# Reading a minibinder interface with the RGS9 domain

Target, the RGS domain of rat Regulator of G-protein signaling 9: RWAFNFSELIRDPKGRQSFQYFLKKEFSGENLGFWEACEDLKYGDQSKVKEKAEEIYKLFLAPGARRWINIDGKTMDITVKGLRHPHRYVLDAAQTHIYMLMKKDSYARYLKSPIYKEMLAK

Starting minibinder, 66 residues: MTLDEAIDEYEIWRAMYLENLAAQRRVAEADLSTEYSIGYYEANKRYYARKIGDWARLIERLLREQ

The binder meets the target mainly through its second helix. At one end, binder Tyr36 and Tyr40 lie against a target helix bearing Gly73, Met76 and Val80. In the middle, binder Ala43, Asn44, Tyr47 and Tyr48 face the target loop containing Trp68 and Asn70. Farther along, binder Arg50 and Lys51 pair with target Glu30, while binder Asp54 and Trp55 cover target Phe27. The binder's first helix adds a salt bridge from Glu9 to target Arg109.

All structures and binding outcomes here come from computation, and none has been measured. Changes always refer to the binder, and each step is compared with the current lead, initially the starting design.

## Around target Glu26 and Phe27

Step 1 makes p.Trp55Tyr, replacing a ring that rests against target Glu26 and Phe27. The change is predicted to be harmless, ranking about level, and is not kept. Tyr55 still meets Phe27 and hydrogen-bonds to the Glu26 backbone, although the salt bridges from binder Glu9 and Lys51 disappear. Either aromatic ring seems able to cover this patch.

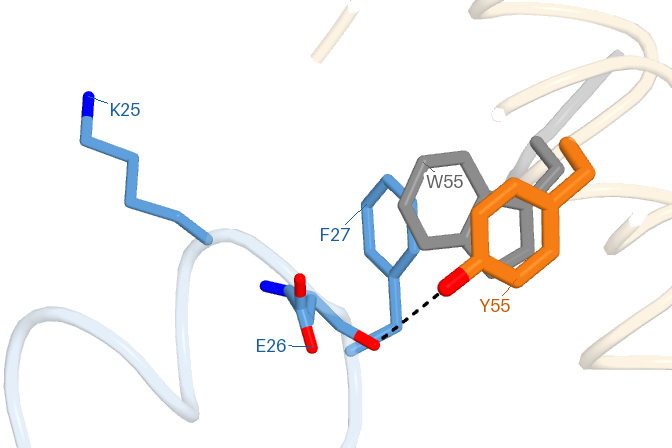
Binder p.Trp55Tyr beside target Lys25, Glu26 and Phe27, with the old side chain gray, the new one orange and target residues blue. The close-ups each come from a single predicted structure, whose polar contacts are dashed; the text goes by what most predictions agree on, which may be fewer bonds.

Step 2 combines p.Tyr40Met/p.Tyr47Val/p.Trp55Asn. Tyr40 contacts target Trp68, Gly73 and Met76 and hydrogen-bonds to the Ile71 and Gly73 backbone. Tyr47 bonds to target Glu30 and lies against Trp68 and Asn70, while Trp55 covers target Glu26 and Phe27. The variant ranks worse, and its position on the target is uncertain. Losing so much aromatic surface plausibly hurts, but no single change can be blamed.

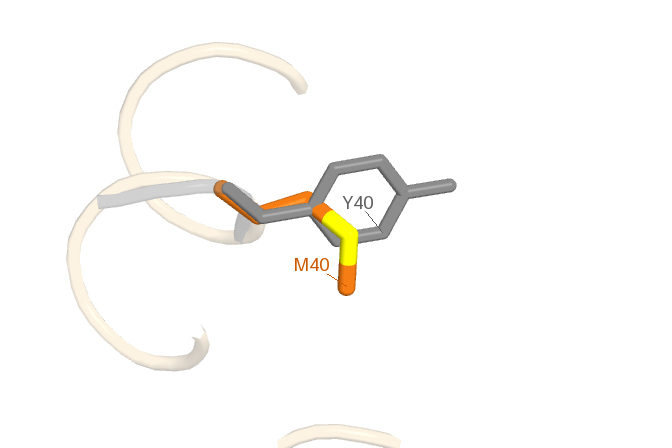
Binder p.Tyr40Met, with the old binder overlaid on the new pose and no target residue near enough to draw.

Step 3 tries p.Gln24Arg/p.Leu32Tyr/p.Asp54Gln. Of the old residues, only Asp54 consistently touches the target, at Phe27. The ranking is essentially unchanged, so the starting design stays. The complex is not modelled reliably enough to say what the new side chains do.

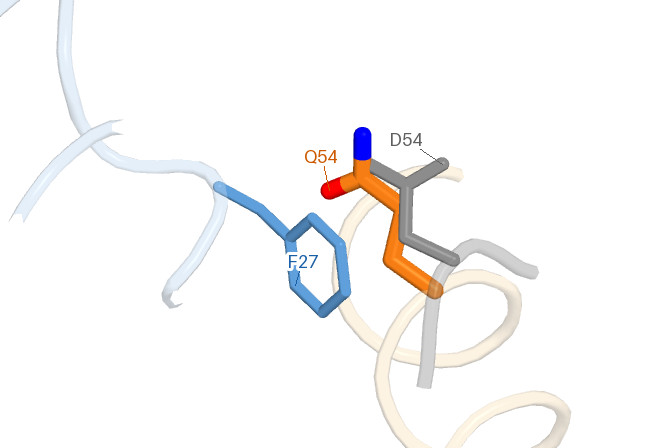
Binder p.Asp54Gln next to target Phe27.

Step 4 alters that same neighbour of target Phe27 alone, with p.Asp54Asn. The result is a predicted loss, without a dependable model of the contacts. Asparagine keeps the shape of aspartate but drops its charge. However, neutral glutamine is tolerated alongside the other changes in step 3, so charge may not be the whole explanation.

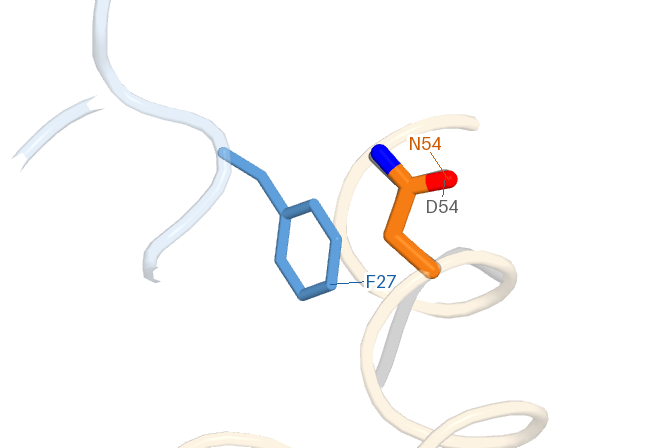
Binder p.Asp54Asn next to target Phe27.

Step 5 introduces p.Leu58Trp where leucine only grazes target Phe27. The variant is inferior by the score, leaving the starting design as the current lead. Tryptophan may be too bulky for this edge, though the binder's placement is too uncertain to show it.

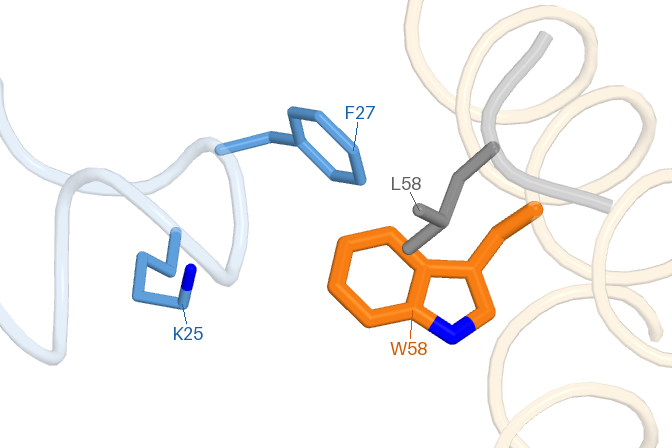
Binder p.Leu58Trp near target Lys25 and Phe27.

## Target Arg109 and the flanks of the site

Step 6 makes p.Glu9Arg/p.Tyr36Met/p.Trp55Tyr. On the target, these positions respectively meet Arg109, the Met76 and Val80 patch, and Glu26 with Phe27. The combination ranks better and becomes the current lead.

Arg9 now lies against target Arg109, Met36 brushes target Asp77, and Tyr55 again bonds to the target Glu26 backbone. Binder Tyr40 loses its backbone hydrogen bonds and its contact with target Trp68. These contacts do not readily explain the gain. Arginines can stack despite their like charges, which may make the new pairing tolerable, and the level result of step 1 suggests that Tyr55 alone is not responsible.

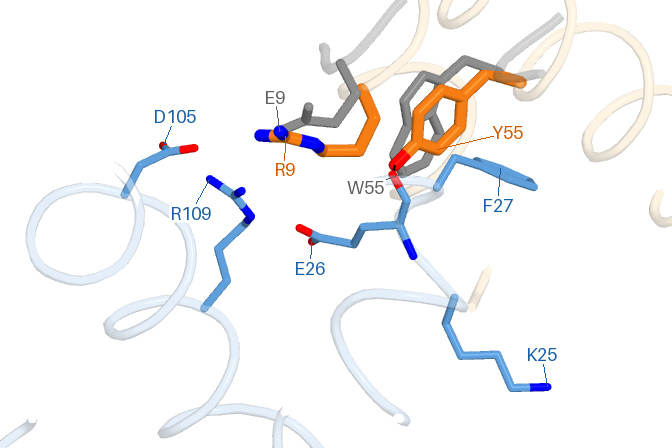
Binder p.Trp55Tyr and p.Glu9Arg with target Lys25, Glu26, Phe27, Asp105 and Arg109.

Step 7 applies p.Arg9Glu/p.Tyr40Phe/p.Asp54Asn to residues touching target Arg109, Gly73 and Phe27, respectively. A large predicted loss follows, and the set is dropped. No trustworthy arrangement emerges. Asn54 is a suspect, given step 4, but reversing the charge at position 9 or removing the Tyr40 hydroxyl could contribute.

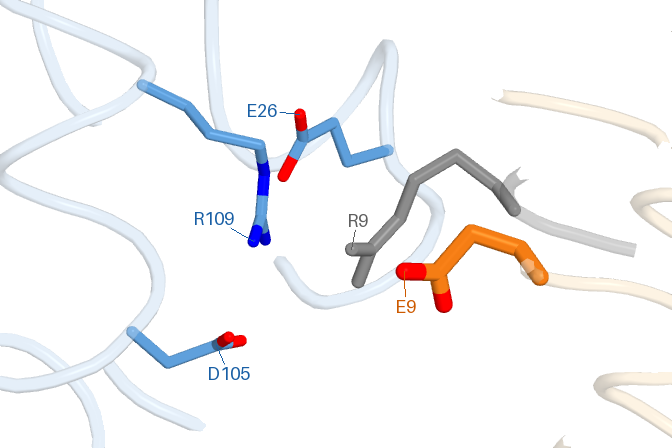
Binder p.Arg9Glu with target Glu26, Asp105 and Arg109.

Step 8 tests p.Tyr47Phe/p.Asp54Glu/p.Tyr55Trp. Tyr47 hydrogen-bonds to target Glu30, Asp54 touches target Phe27, and Tyr55 bonds to the target Glu26 backbone. The variant ranks about the same and is not adopted. Both hydrogen bonds vanish, yet Phe47 stays against target Trp68 and Asn70, and Glu54 and Trp55 still cover target Phe27. Packing may therefore matter more here than those bonds.

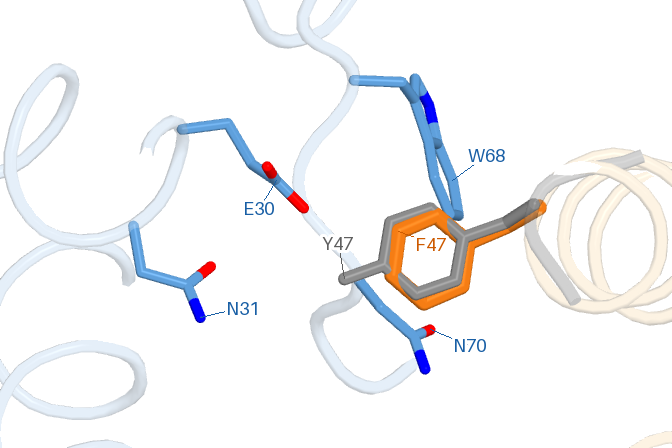
Binder p.Tyr47Phe among target Glu30, Asn31, Trp68 and Asn70.

## The loop around target Trp68

Step 9 makes p.Ala43Met, where the alanine methyl group touches target Trp68. This design is far superior by the score and becomes the current lead. Met43 retains that contact and reaches target Pro63 and Gly64. Binder Met36 now meets target Val80, and binder Tyr40 recovers its contact with target Trp68 and its bond to the Ile71 backbone. The gain belongs to this one change, probably because a flexible, nonpolar side chain fits along the loop and helps seat its neighbours.

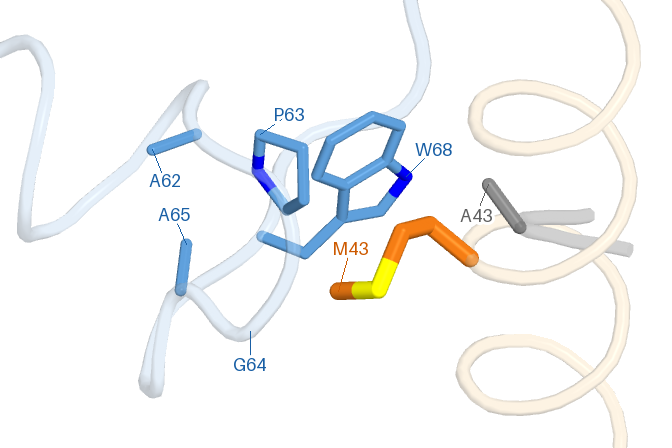
Binder p.Ala43Met beside target Ala62, Pro63, Gly64, Ala65 and Trp68.

Step 10 brings p.Met16Gln/p.Met43Ser/p.Asn44Ser. Met16 skims target Asn70, Met43 spans target Pro63, Gly64 and Trp68, and Asn44 hydrogen-bonds to that tryptophan. There is a slight predicted gain, and all three changes carry forward. Both serines sit against target Trp68, while Gln16 has no lasting target contact. The contacts leave the gain unexplained, but methionine's reach is evidently dispensable in this combination. Perhaps a pair of small residues offers another way to fit the loop.

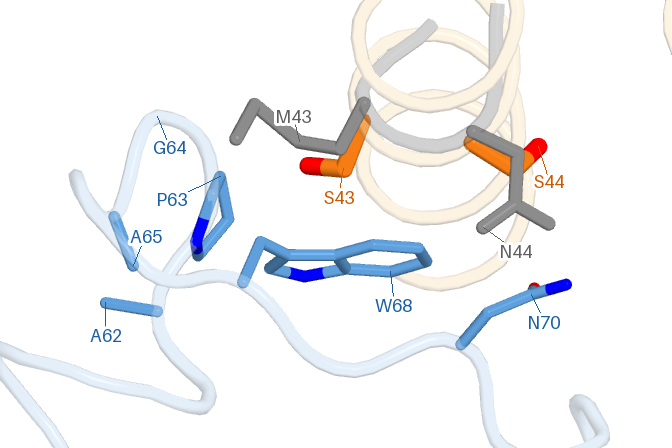
Binder p.Met43Ser and p.Asn44Ser facing target Pro63, Gly64, Trp68 and Asn70.

## The binder's first helix and aromatic face

Step 11 combines p.Arg9Met/p.Ser43Gly/p.Tyr55Trp, at residues that respectively meet target Arg109, Trp68, and Glu26 with Phe27. The set is predicted to be harmful and is left behind. Met9 and Trp55 preserve packing, but the bond to target Glu26 goes and Gly43 scarcely reaches target Trp68. Binder Tyr40 also loses its backbone bonds and its contact with that tryptophan. Glycine may loosen the helix and its fit, although its effect is not isolated.

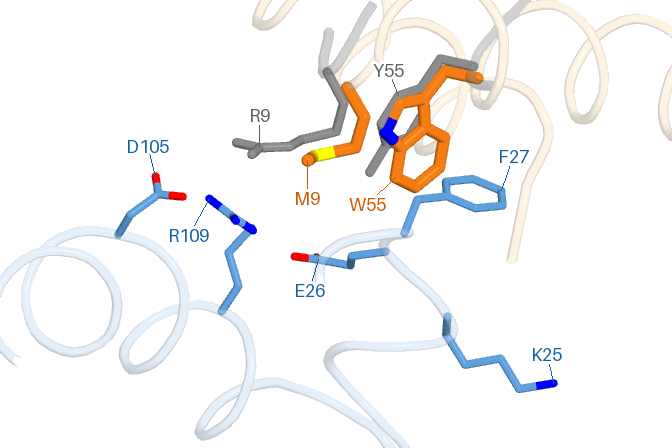
Binder p.Tyr55Trp and p.Arg9Met with target Lys25, Glu26, Phe27, Asp105 and Arg109.

Step 12 tries p.Arg9Met/p.Met36Tyr/p.Tyr47Phe. Arg9 adjoins target Arg109, Met36 contacts target Asp77 and Val80, and Tyr47 bonds to target Glu30. The variant ranks worse, so the current lead holds. Met9 hardly meets Arg109, Phe47 cannot bond to Glu30, and Tyr36 exchanges the Val80 contact for hydrogen bonds to the target backbone at Gly73 and Asp77. Met9 appears in both this loss and the previous one, which suggests a cost without establishing it.

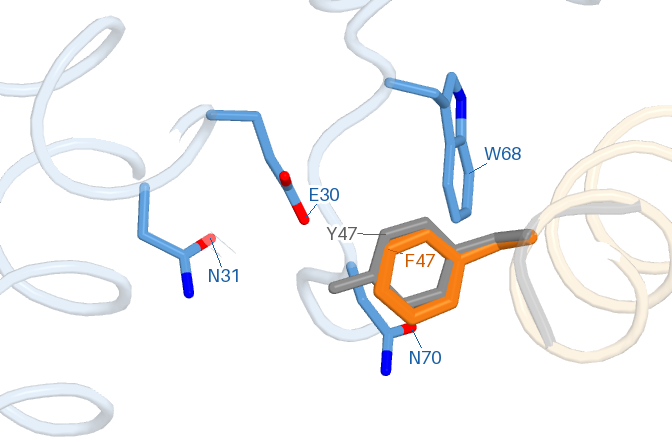
Binder p.Tyr47Phe with target Glu30, Asn31, Trp68 and Asn70.

Step 13 makes p.Met1His/p.Arg9Ser/p.Tyr55Ala. Met1 lightly touches target Lys25 and Glu26, Arg9 meets target Arg109, and Tyr55 covers target Glu26 and Phe27. The design is far inferior by the score and is discarded. Its contacts cannot be read with confidence, but shortening the side chains at positions 9 and 55 probably removes useful packing.

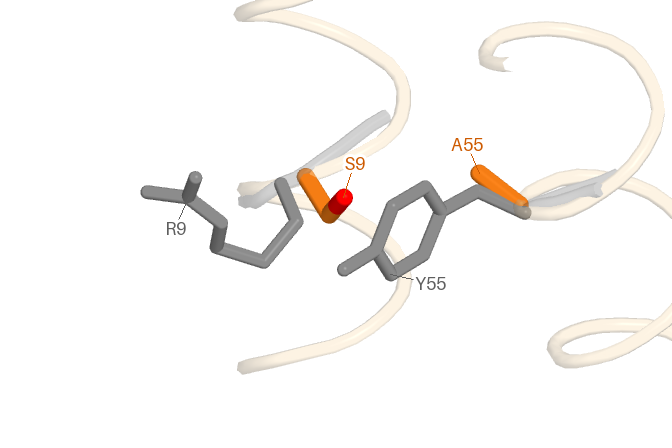
Binder p.Arg9Ser and p.Tyr55Ala, with the old binder overlaid on the new pose and no target residue near enough to draw.

Step 14 introduces p.Leu21Glu at a first-helix position with no persistent target contact. The change is predicted to be neutral and is not retained. Glu21 also stays clear of the target, which likely explains the result. Elsewhere, binder Arg50 gains a backbone bond to target Arg66, while binder Tyr40 loses its bond to target Gly73.

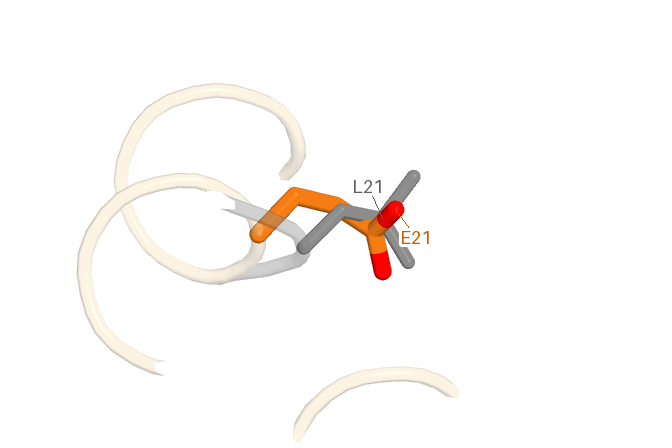
Binder p.Leu21Glu, with no target residue close enough to appear.

## The whole interface

The best design overall comes from step 10. It carries p.Glu9Arg/p.Met16Gln/p.Tyr36Met/p.Ala43Ser/p.Asn44Ser/p.Trp55Tyr, ranks far better than the start and has a confidently modelled interface.

Its sequence: MTLDEAIDRYEIWRAQYLENLAAQRRVAEADLSTEMSIGYYESSKRYYARKIGDYARLIERLLREQ

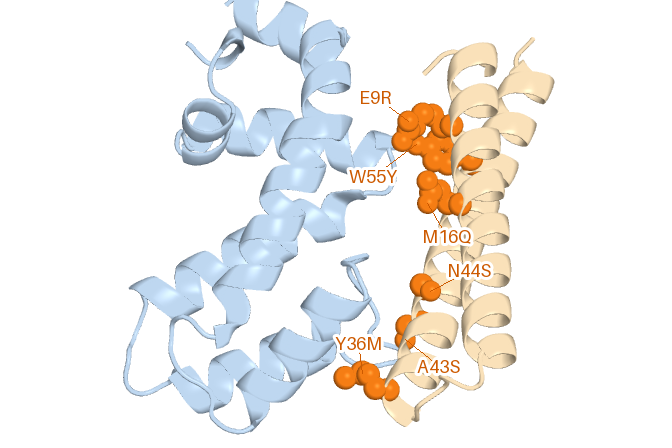
The final complex, with the target pale blue, the binder pale orange and side chains that differ from the start as orange spheres.

The predictions favor a binder helix with an aromatic face: Tyr40 against the target's Trp68 to Met76 stretch, Tyr47 and Tyr48 around target Asn70, and tyrosine or tryptophan at position 55 over target Phe27. Beside that phenylalanine, they favor binder Leu58 and Asp54, with glutamate tolerated at 54 in one combination. Binder Lys51 supplies a positive partner for target Glu30.

Against target Trp68, binder Met43 gives the clearest single predicted gain, and serines at 43 and 44, together with Gln16, rank slightly better still. Binder Arg9 and Met36 are favored as part of a set, with neither tested alone. The predictions argue against Asn54 and Trp58 in the binder and, less directly, against glycine at 43 or stripping the rings from positions 40, 47 and 55.